The surface covered by this nanobody, on the replication protein A 14 kDa subunit of Pomacea canaliculata, centred on a helix near the C-terminus. It offered a largely hydrophobic face of leucine, tyrosine, alanine and methionine, bordered by charged residues and a loop near the N-terminus.

Target sequence: MNSNSSRHRINAALMPKYHGRQVCLLGKAKDVDPNGTYFTLTSSDGRDVRITLNEPLSEYVAGLTEVHGVVQGNSIICDNYVLFSEEASNKFDMVLYNQAVEMMEKAADYYIQGVEQE

Starting nanobody sequence: QVQLQESGGGLVQAGGSLRLSCTASGRTSGIGVYGWFRQAPGKDREFVAAIIGGMILTDNAGSVKGRFTISRDNAKNTVYLQMNSLKPEDTAVYYCAALVVDGGNSANATEYWGQGTQVTVSS

In silico complex, binder last:
């Protein structure tokens, strides 16, 4: 099947585990390079991540942004991104989102190691 | 304190559609997140879609982009996953999840999971 059939939704703390793999990183964009070749994304866990672009940005990038790309060291090489409206960005509960991301990671370990009853 | 029950899974031909349902019961007033996740045999569980405080988030990897839609009916305490244009790689157990917020404090959320529903897409 397709080599890119799944993409792991992560926070910055998980990046070392996903080195070289396709990921989805949601955060707040800032500090856009004047030439549009990179910007900073503050991940849901508060850590800043460099987002490197293959083509210069052709639009204004700020606020809640979802980046799809490959983890390379402390950066993500961006394949695609999704911008959210300012209204959506202002209403977004990043703390709760980060817990959802961590829930997914814990659940994967749970099922690999066995089924636990509540 | 919250129980989640998935339904709507089954066998479907490639290109077909399914609608999954997840009904929440118990102390549902504090649910801040509903999510759908899936796990194929031998693979890690992956995020599919979520509703977080009215914002809809989906996995924008090519695997589900434009094909899956999450929605909810608050009156029925039910969240749905509409899956269109299904492909064999969508074959997985689909899980409903919820994060329940204690007293309006998002840092104190408790997670709940359903038992899962199998979706099998044949070619």
């Amino acid at each position: 099947m397709n080599s890119n059939s799944s993409r792991h939704r992560i926070n910055a703390a998980l990046m070392p585990k996903y080195h070289g793999r396709q990921v989805c990183l949601l955060g707040k964009a800032k500090d856009v390079d004047p030439n549009g070749t990179y910007f900073t994304l503050t991940s849901s866990d508060g850590r800043d991540v460099r987002i490197t672009l293959n083509e210069p940005l052709s639009e204004y990038v700020a606020g809640l942004t979802e980046v799809h790309g490959v983890v390379q060291g402390n950066s993500i090489i961006c394949d695609n991104y999704v911008l959210f409206s300012e209204e959506a960005s202002n209403k977004f509960d990043m703390v709760l989102y980060n817990q959802a991301v961590e829930m997914m990671e814990k659940a994967a370990d749970y099922y690999i190691q066995g089924v636990e009853q509540e | 304190q919250v129980q989640l029950q998935e339904s709507g899974g089954g066998l479907v031909q490639a290109g077909g559609s399914l609608r999954l349902s997840c009904t929440a019961s118990g102390r549902t007033s504090g649910i801040g997140v509903y999510g759908w996740f899936r796990q194929a045999p031998g693979k890690d569980r992956e995020f599919v879609a979520a509703i977080i405080g009215g914002m809809i988030l989906t996995d924008n990897a090519g695997s589900v982009k434009g094909r899956f839609t999450i929605s909810r009916d608050n009156a029925k305490n039910t969240v749905y996953l509409q899956m269109n244009s299904l492909k064999p790689e969508d074959t997985a157990v689909y899980y409903c999840a919820a994060l329940v917020v204690d007293g309006g404090n998002s840092a104190n959320a408790t997670e709940y999971w359903g038992q899962g529903t199998q979706v099998t897409v044949s070619s």

At the start, the binder's CDR3 lay along the target from D93 to A107, and CDR1 touched target L96. CDR2 covered a patch around target F84, F92 and Y97, while framework side chains reached target M103, M104 and Y111. Residues were numbered sequentially along each chain, without an antibody numbering scheme.

All structures and changes in binding were computed, and none was measured in an experiment. Each candidate carried one or more swaps in the binder and was compared with the reference, the best design up to that point.

V33M, in CDR1, was predicted to be beneficial. Valine had rested against target L96, whereas the longer methionine reached A100 and M103 further along the helix. Its flexible, nonpolar chain probably suited the space above the small alanine. Binder A109 also gained contact with target Q99, although the framework's R45 and Y95 lost target A108 and Y111, respectively. This candidate became the reference.

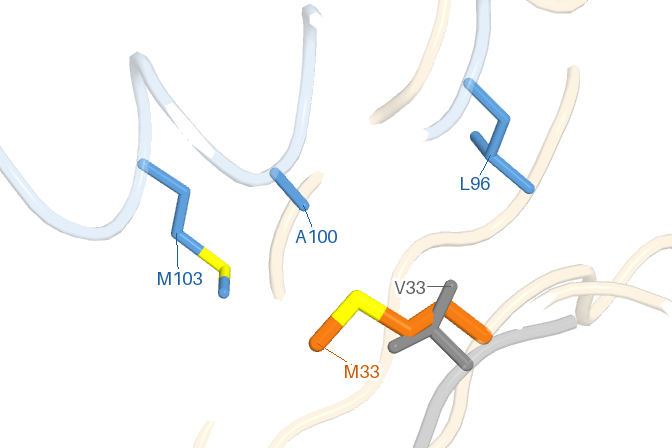
V33M beside target L96, A100 and M103, with the old side chain in gray, the new one in orange and target residues in blue. In every panel, a dashed line is a polar contact in that particular model; the description keeps to bonds found in a majority of the models.

I52A, in CDR2, scored far below the reference and was discarded. Isoleucine had sat against target F92, L96 and Y97, and the alanine variant could not be placed reliably on the target. A lone methyl group was probably too small to cover this hydrophobic patch.

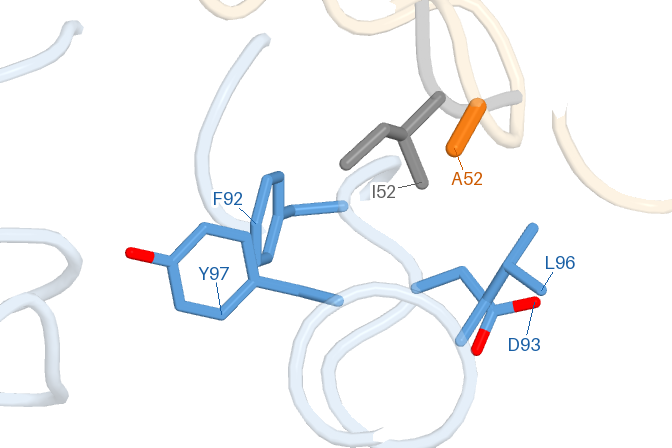
I52A with target F92, D93, L96 and Y97.

L99P+E111D, both in CDR3, was expected to reduce affinity greatly. In the reference, binder L99 lay across target L96, Q99, A100 and M103, and binder E111 leaned on the same methionine. The candidate gave no dependable binding arrangement. Proline restricts the backbone and aspartate has less reach than glutamate, so either could have contributed.

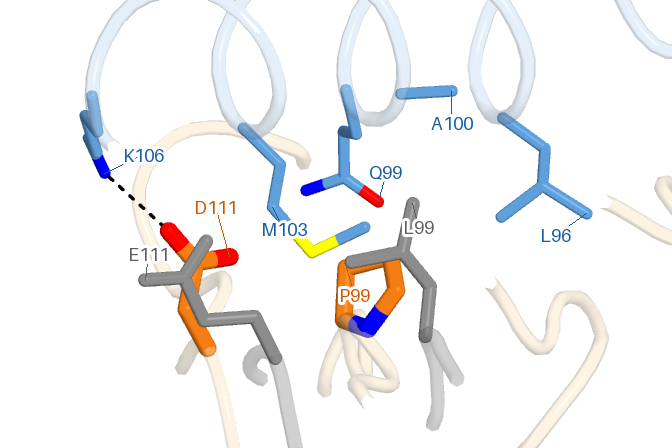
L99P+E111D with target L96, Q99, A100, M103 and K106.

With I52L+M55F+V101M, predicted binding was improved. In CDR2, L52 kept target L96 and Y97 but gave up F92. The new F55 ring retained target A88 and F92 and exchanged L64 and F84 for K91, while M101 in CDR3 stayed on target L96. An aromatic ring plausibly suited the neighbouring phenylalanine and the hydrocarbon stem of the lysine, but no swap was tested alone. All three were carried forward.

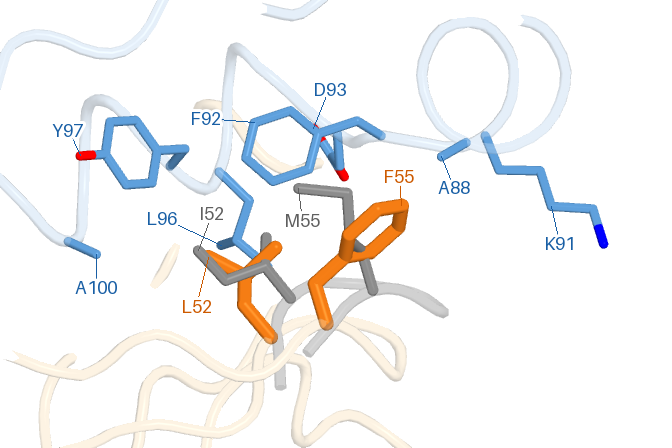
M55F and I52L among target A88, K91, F92, D93, L96, Y97 and A100.

F55L+A98P was predicted to be strongly deleterious. Binder F55 had covered target A88, K91 and F92, whereas A98 in CDR3 had only grazed target M103. No trustworthy complex emerged for the candidate. Loss of the ring or a proline-induced distortion at the base of CDR3 might have been responsible.

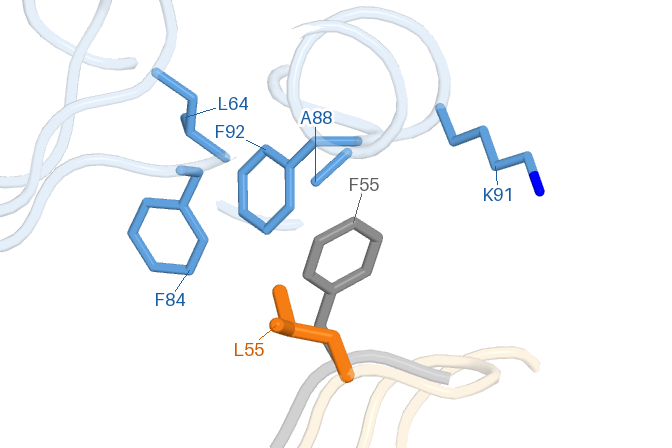
F55L, with the variant laid onto the reference pose, beside target L64, F84, A88, K91 and F92.

L99I alone was far inferior by the score. Isoleucine met the same target residues as leucine, L96, Q99, A100 and M103, but the binder shifted, bringing its A97 onto target M103 and its A109 onto target Q99. The contacts did not explain the drop, although branching closer to the backbone may have altered the fit against the helix.

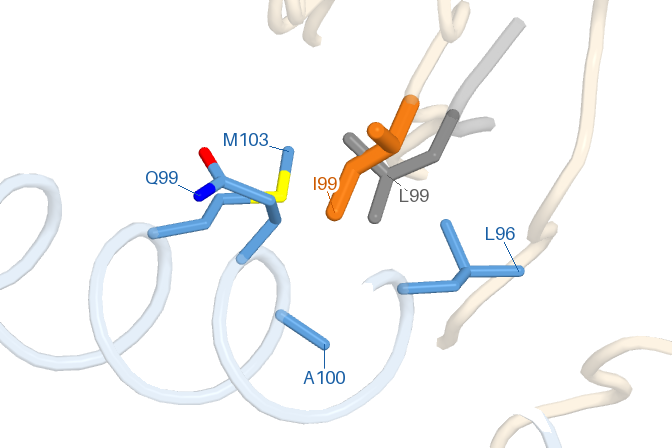
L99I against target L96, Q99, A100 and M103.

F55G+M101K left predicted binding essentially unchanged, and the reference was retained. Glycine gave up the ring's contacts with target A88, K91 and F92, while lysine kept target L96 and added a salt bridge to D93. The binder moved, gaining CDR2 contacts with target R9, F84 and M104 and losing some framework contacts along the helix. These gains and losses may have cancelled.

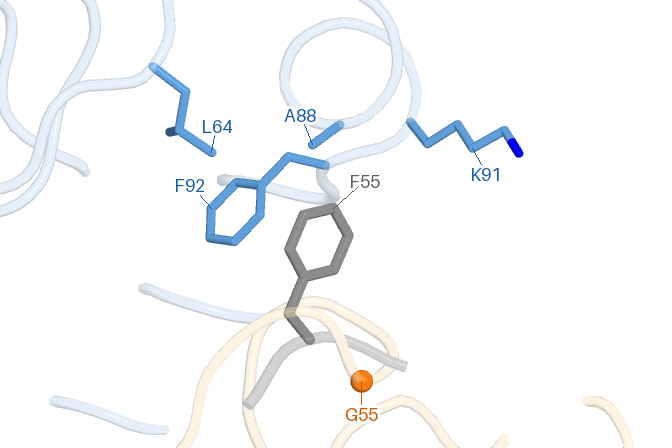
F55G near target L64, A88, K91 and F92.

L57I+T58S+E111L scored far below the reference. In CDR2, I57 still touched target R9 and Y97, but S58 lacked threonine's backbone hydrogen bond to target R9. In CDR3, leucine preserved contact with target M103 but could not replace glutamate's salt bridge to K106. The binder also shifted, its R45 leaving target A107 and its W113 leaving target M103. The missing polar links were a plausible cause.

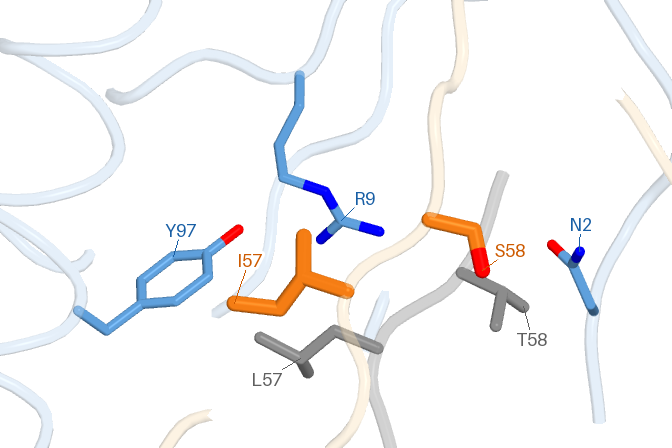
L57I and T58S with target N2, R9 and Y97.

For L52Y, the prediction was a large loss of affinity. Leucine had lain against target L96 and Y97. Tyrosine kept the former, reached target F92 and hydrogen-bonded to the backbone of D93, but it lost Y97 as the binder moved. Together with the alanine result, this suggested that position 52 favored a medium-sized aliphatic side chain, even over one that added a hydrogen bond.

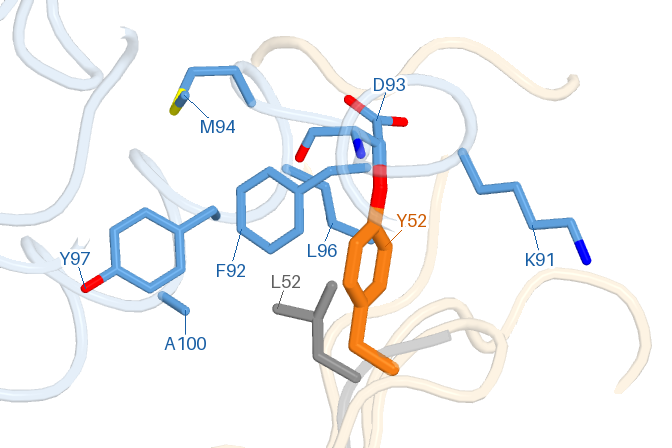
L52Y among target K91, F92, D93, M94, L96, Y97 and A100.

Predicted binding was sharply reduced by L57N+L99G. Binder L57 had contacted target R9 and Y97, and binder L99 had covered the middle of the helix. With both replaced, the nanobody's placement became uncertain. Each swap removed nonpolar surface, and glycine may also have loosened CDR3.

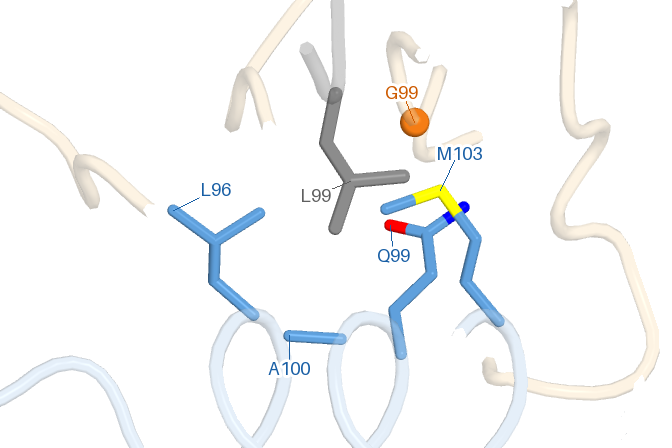
L99G with target L96, Q99, A100 and M103.

T58E+S106R was inferior by the score, though less drastically. Binder E58 lost the backbone hydrogen bond to target R9. In CDR3, serine had hydrogen-bonded to target D93 while nestling against V95 and L96, and arginine replaced all this with a salt bridge to D93. The new charge pair apparently did not make up for what the two swaps removed.

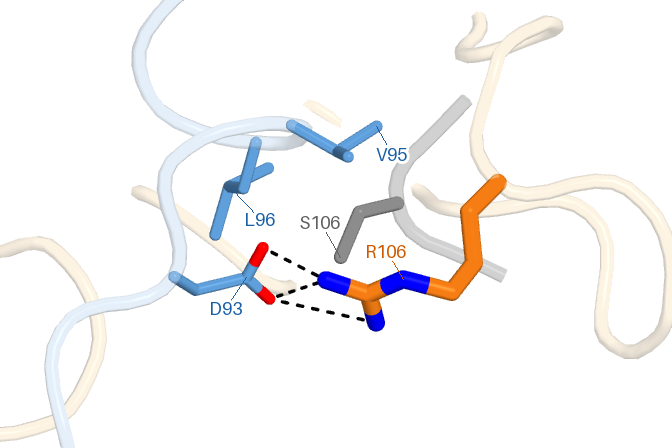
S106R beside target D93, V95 and L96.

G32P+M101T+A107S was predicted to be highly deleterious. Proline in CDR1 made fuller contact with target L96 than glycine had, but threonine in CDR3 scarcely reached that leucine, on which methionine had rested. Binder residue 107 only brushed target V95 and Q99, before and after. The binder changed position, perhaps because of a stiffer CDR1 or the shorter side chain at 101.

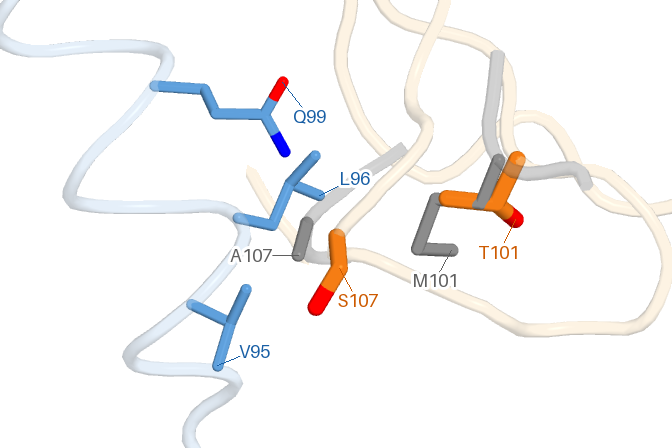
A107S and M101T, with the old binder laid onto the new pose, near target V95, L96 and Q99.

Y34M+D59T was expected to enhance affinity, and both swaps entered the reference. Position 34 in CDR1 had no consistent target contact as either residue. In CDR2, aspartate had touched target S6 and hydrogen-bonded to the backbone of R7, and threonine kept neither interaction. The contacts therefore offered no explanation for the gain, which may have arisen within the nanobody itself.

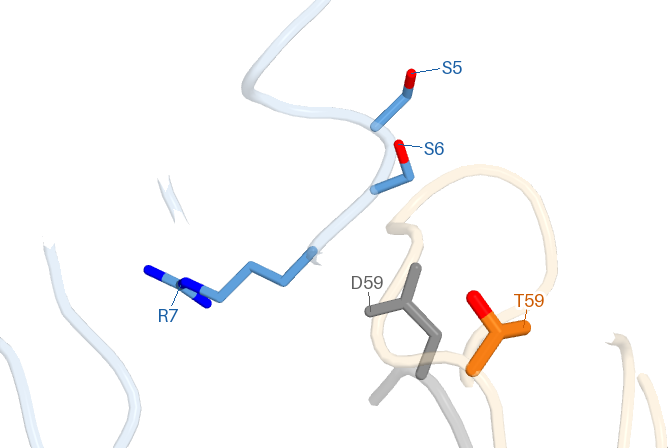
D59T beside target S5, S6 and R7.

L99I+G103N+A109V, all in CDR3, was predicted to be roughly neutral and was not adopted. Isoleucine held target Q99, A100 and M103 but lost L96. Valine rested against target Q99 where alanine had made a backbone hydrogen bond, and binder M33 slipped off target A100. Binder residue 103 made no lasting contact as glycine or asparagine. Why these losses cost so little was unclear.

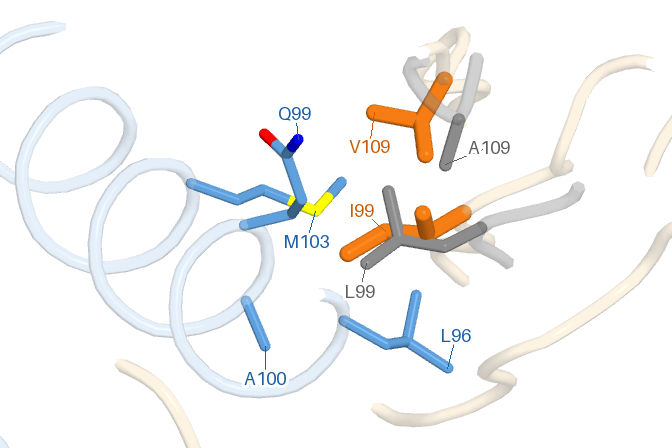
L99I and A109V with target L96, Q99, A100 and M103.

M33V+L52I+F55M, which restored three starting residues, scored far below the reference. Binder residue 33 moved from target A100 back to L96, and residue 52 kept target L96 and Y97. Methionine at 55 touched target F84 and F92 but let go of A88 and K91. The result supported the value of the earlier swaps as a group, without separating their contributions.

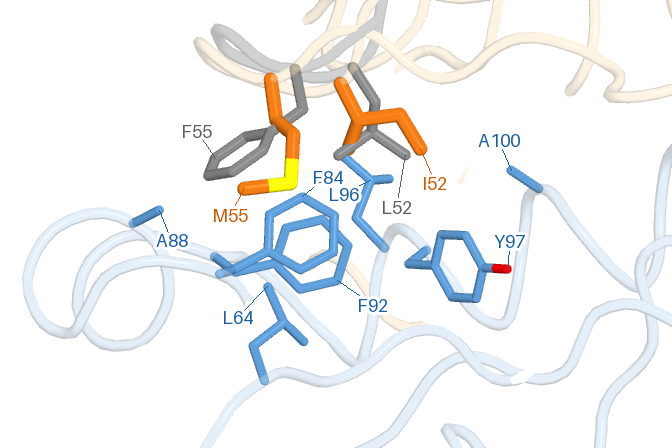
F55M and L52I among target L64, F84, A88, F92, L96, Y97 and A100.

With F55Y+A109I+Y112H, predicted binding was greatly reduced. Tyrosine kept target A88 and F92 and hydrogen-bonded to the A88 backbone, but lost K91. In CDR3, isoleucine traded the backbone hydrogen bond to target Q99 for packing against L96 and Q99, and histidine lost a faint contact with target M103. Binder M33, D44 and S106 also lost contacts. Extra bulk at 55 or 109 may have disturbed the surrounding fit.

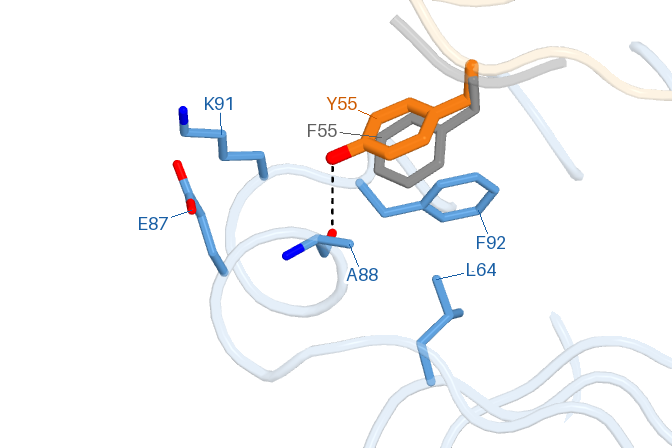
F55Y with target L64, E87, A88, K91 and F92.

F55Y+L99N+Y112D was far inferior by the score. No reliable complex was obtained, so only the old contacts could be read: binder F55 on target A88, K91 and F92, binder L99 across the central helix, and binder Y112 just reaching target M103. Placing a polar amide at the hydrophobic centre was a likely liability, although the other swaps could also have mattered.

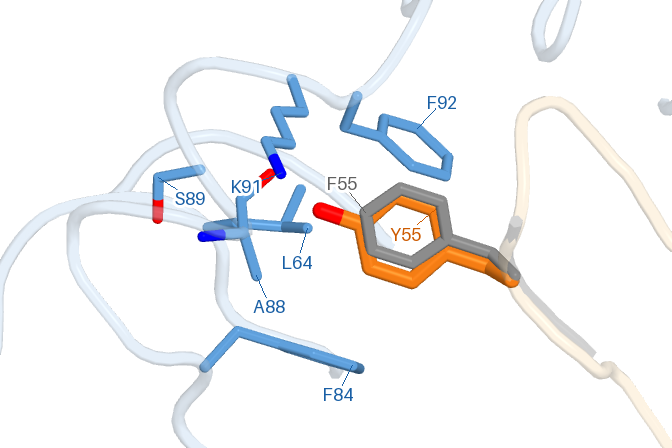
F55Y, with the variant laid onto the reference pose, near target L64, F84, A88, S89, K91 and F92.

L99I+A109V was expected to reduce affinity substantially. Isoleucine retained leucine's partners, and valine again replaced the backbone hydrogen bond to target Q99 with packing. The binder shifted, its T58 losing target R9 and its S106 losing target D93 and L96. This candidate differed from the neutral L99I+G103N+A109V only in lacking G103N, so the asparagine appeared to compensate in that setting, though no direct contact showed how.

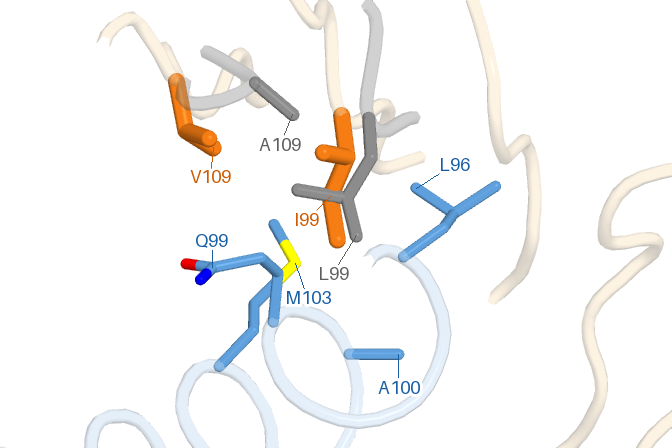
L99I+A109V against target L96, Q99, A100 and M103.

The best design overall carried V33M+Y34M+I52L+M55F+D59T+V101M. It scored far above the starting nanobody, and its interface was predicted with confidence.

Final nanobody sequence: QVQLQESGGGLVQAGGSLRLSCTASGRTSGIGMMGWFRQAPGKDREFVAAILGGFILTTNAGSVKGRFTISRDNAKNTVYLQMNSLKPEDTAVYYCAALVMDGGNSANATEYWGQGTQVTVSS

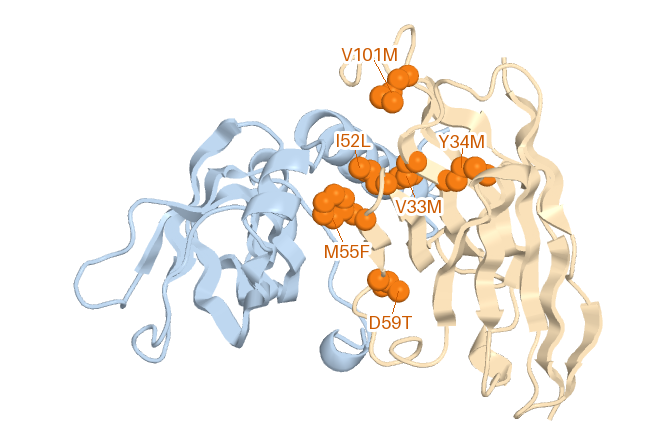
The whole final complex, with the target in pale blue, the binder in pale orange and the side chains that differ from the start as orange spheres.

Taken together, the predictions favored closely fitted nonpolar cover for the target helix from L96 to A107. At its centre was binder L99, which no candidate replaced to advantage. Around it, the preferred binder residues were methionine at 33 over target A100, a medium-sized aliphatic residue at 52 against target L96 and Y97, and leucine at 57 on target Y97. Phenylalanine at 55, facing target A88, K91 and F92, and methionine at 101, on target L96, were favored jointly with leucine at 52. The binder's aromatic F37, F47 and W113 covered the stretch around target M103, M104 and A107, but were never varied.

At the rim, the favored design kept polar links: a small serine at binder 106 for target D93, glutamate at binder 111 for target K106, and backbone hydrogen bonds from binder T58 to target R9 and from CDR3 to target Q99. Binder M34 and T59 were favored as a pair, despite making no steady contact.

The predictions argued against alanine or tyrosine at binder 52 and, in most settings, even isoleucine at 99. Combinations that put proline at 32, 98 or 99, or glycine or asparagine at 99, also fared badly. An added hydrogen bond or salt bridge did not secure better predicted binding when existing packing was given up along with it.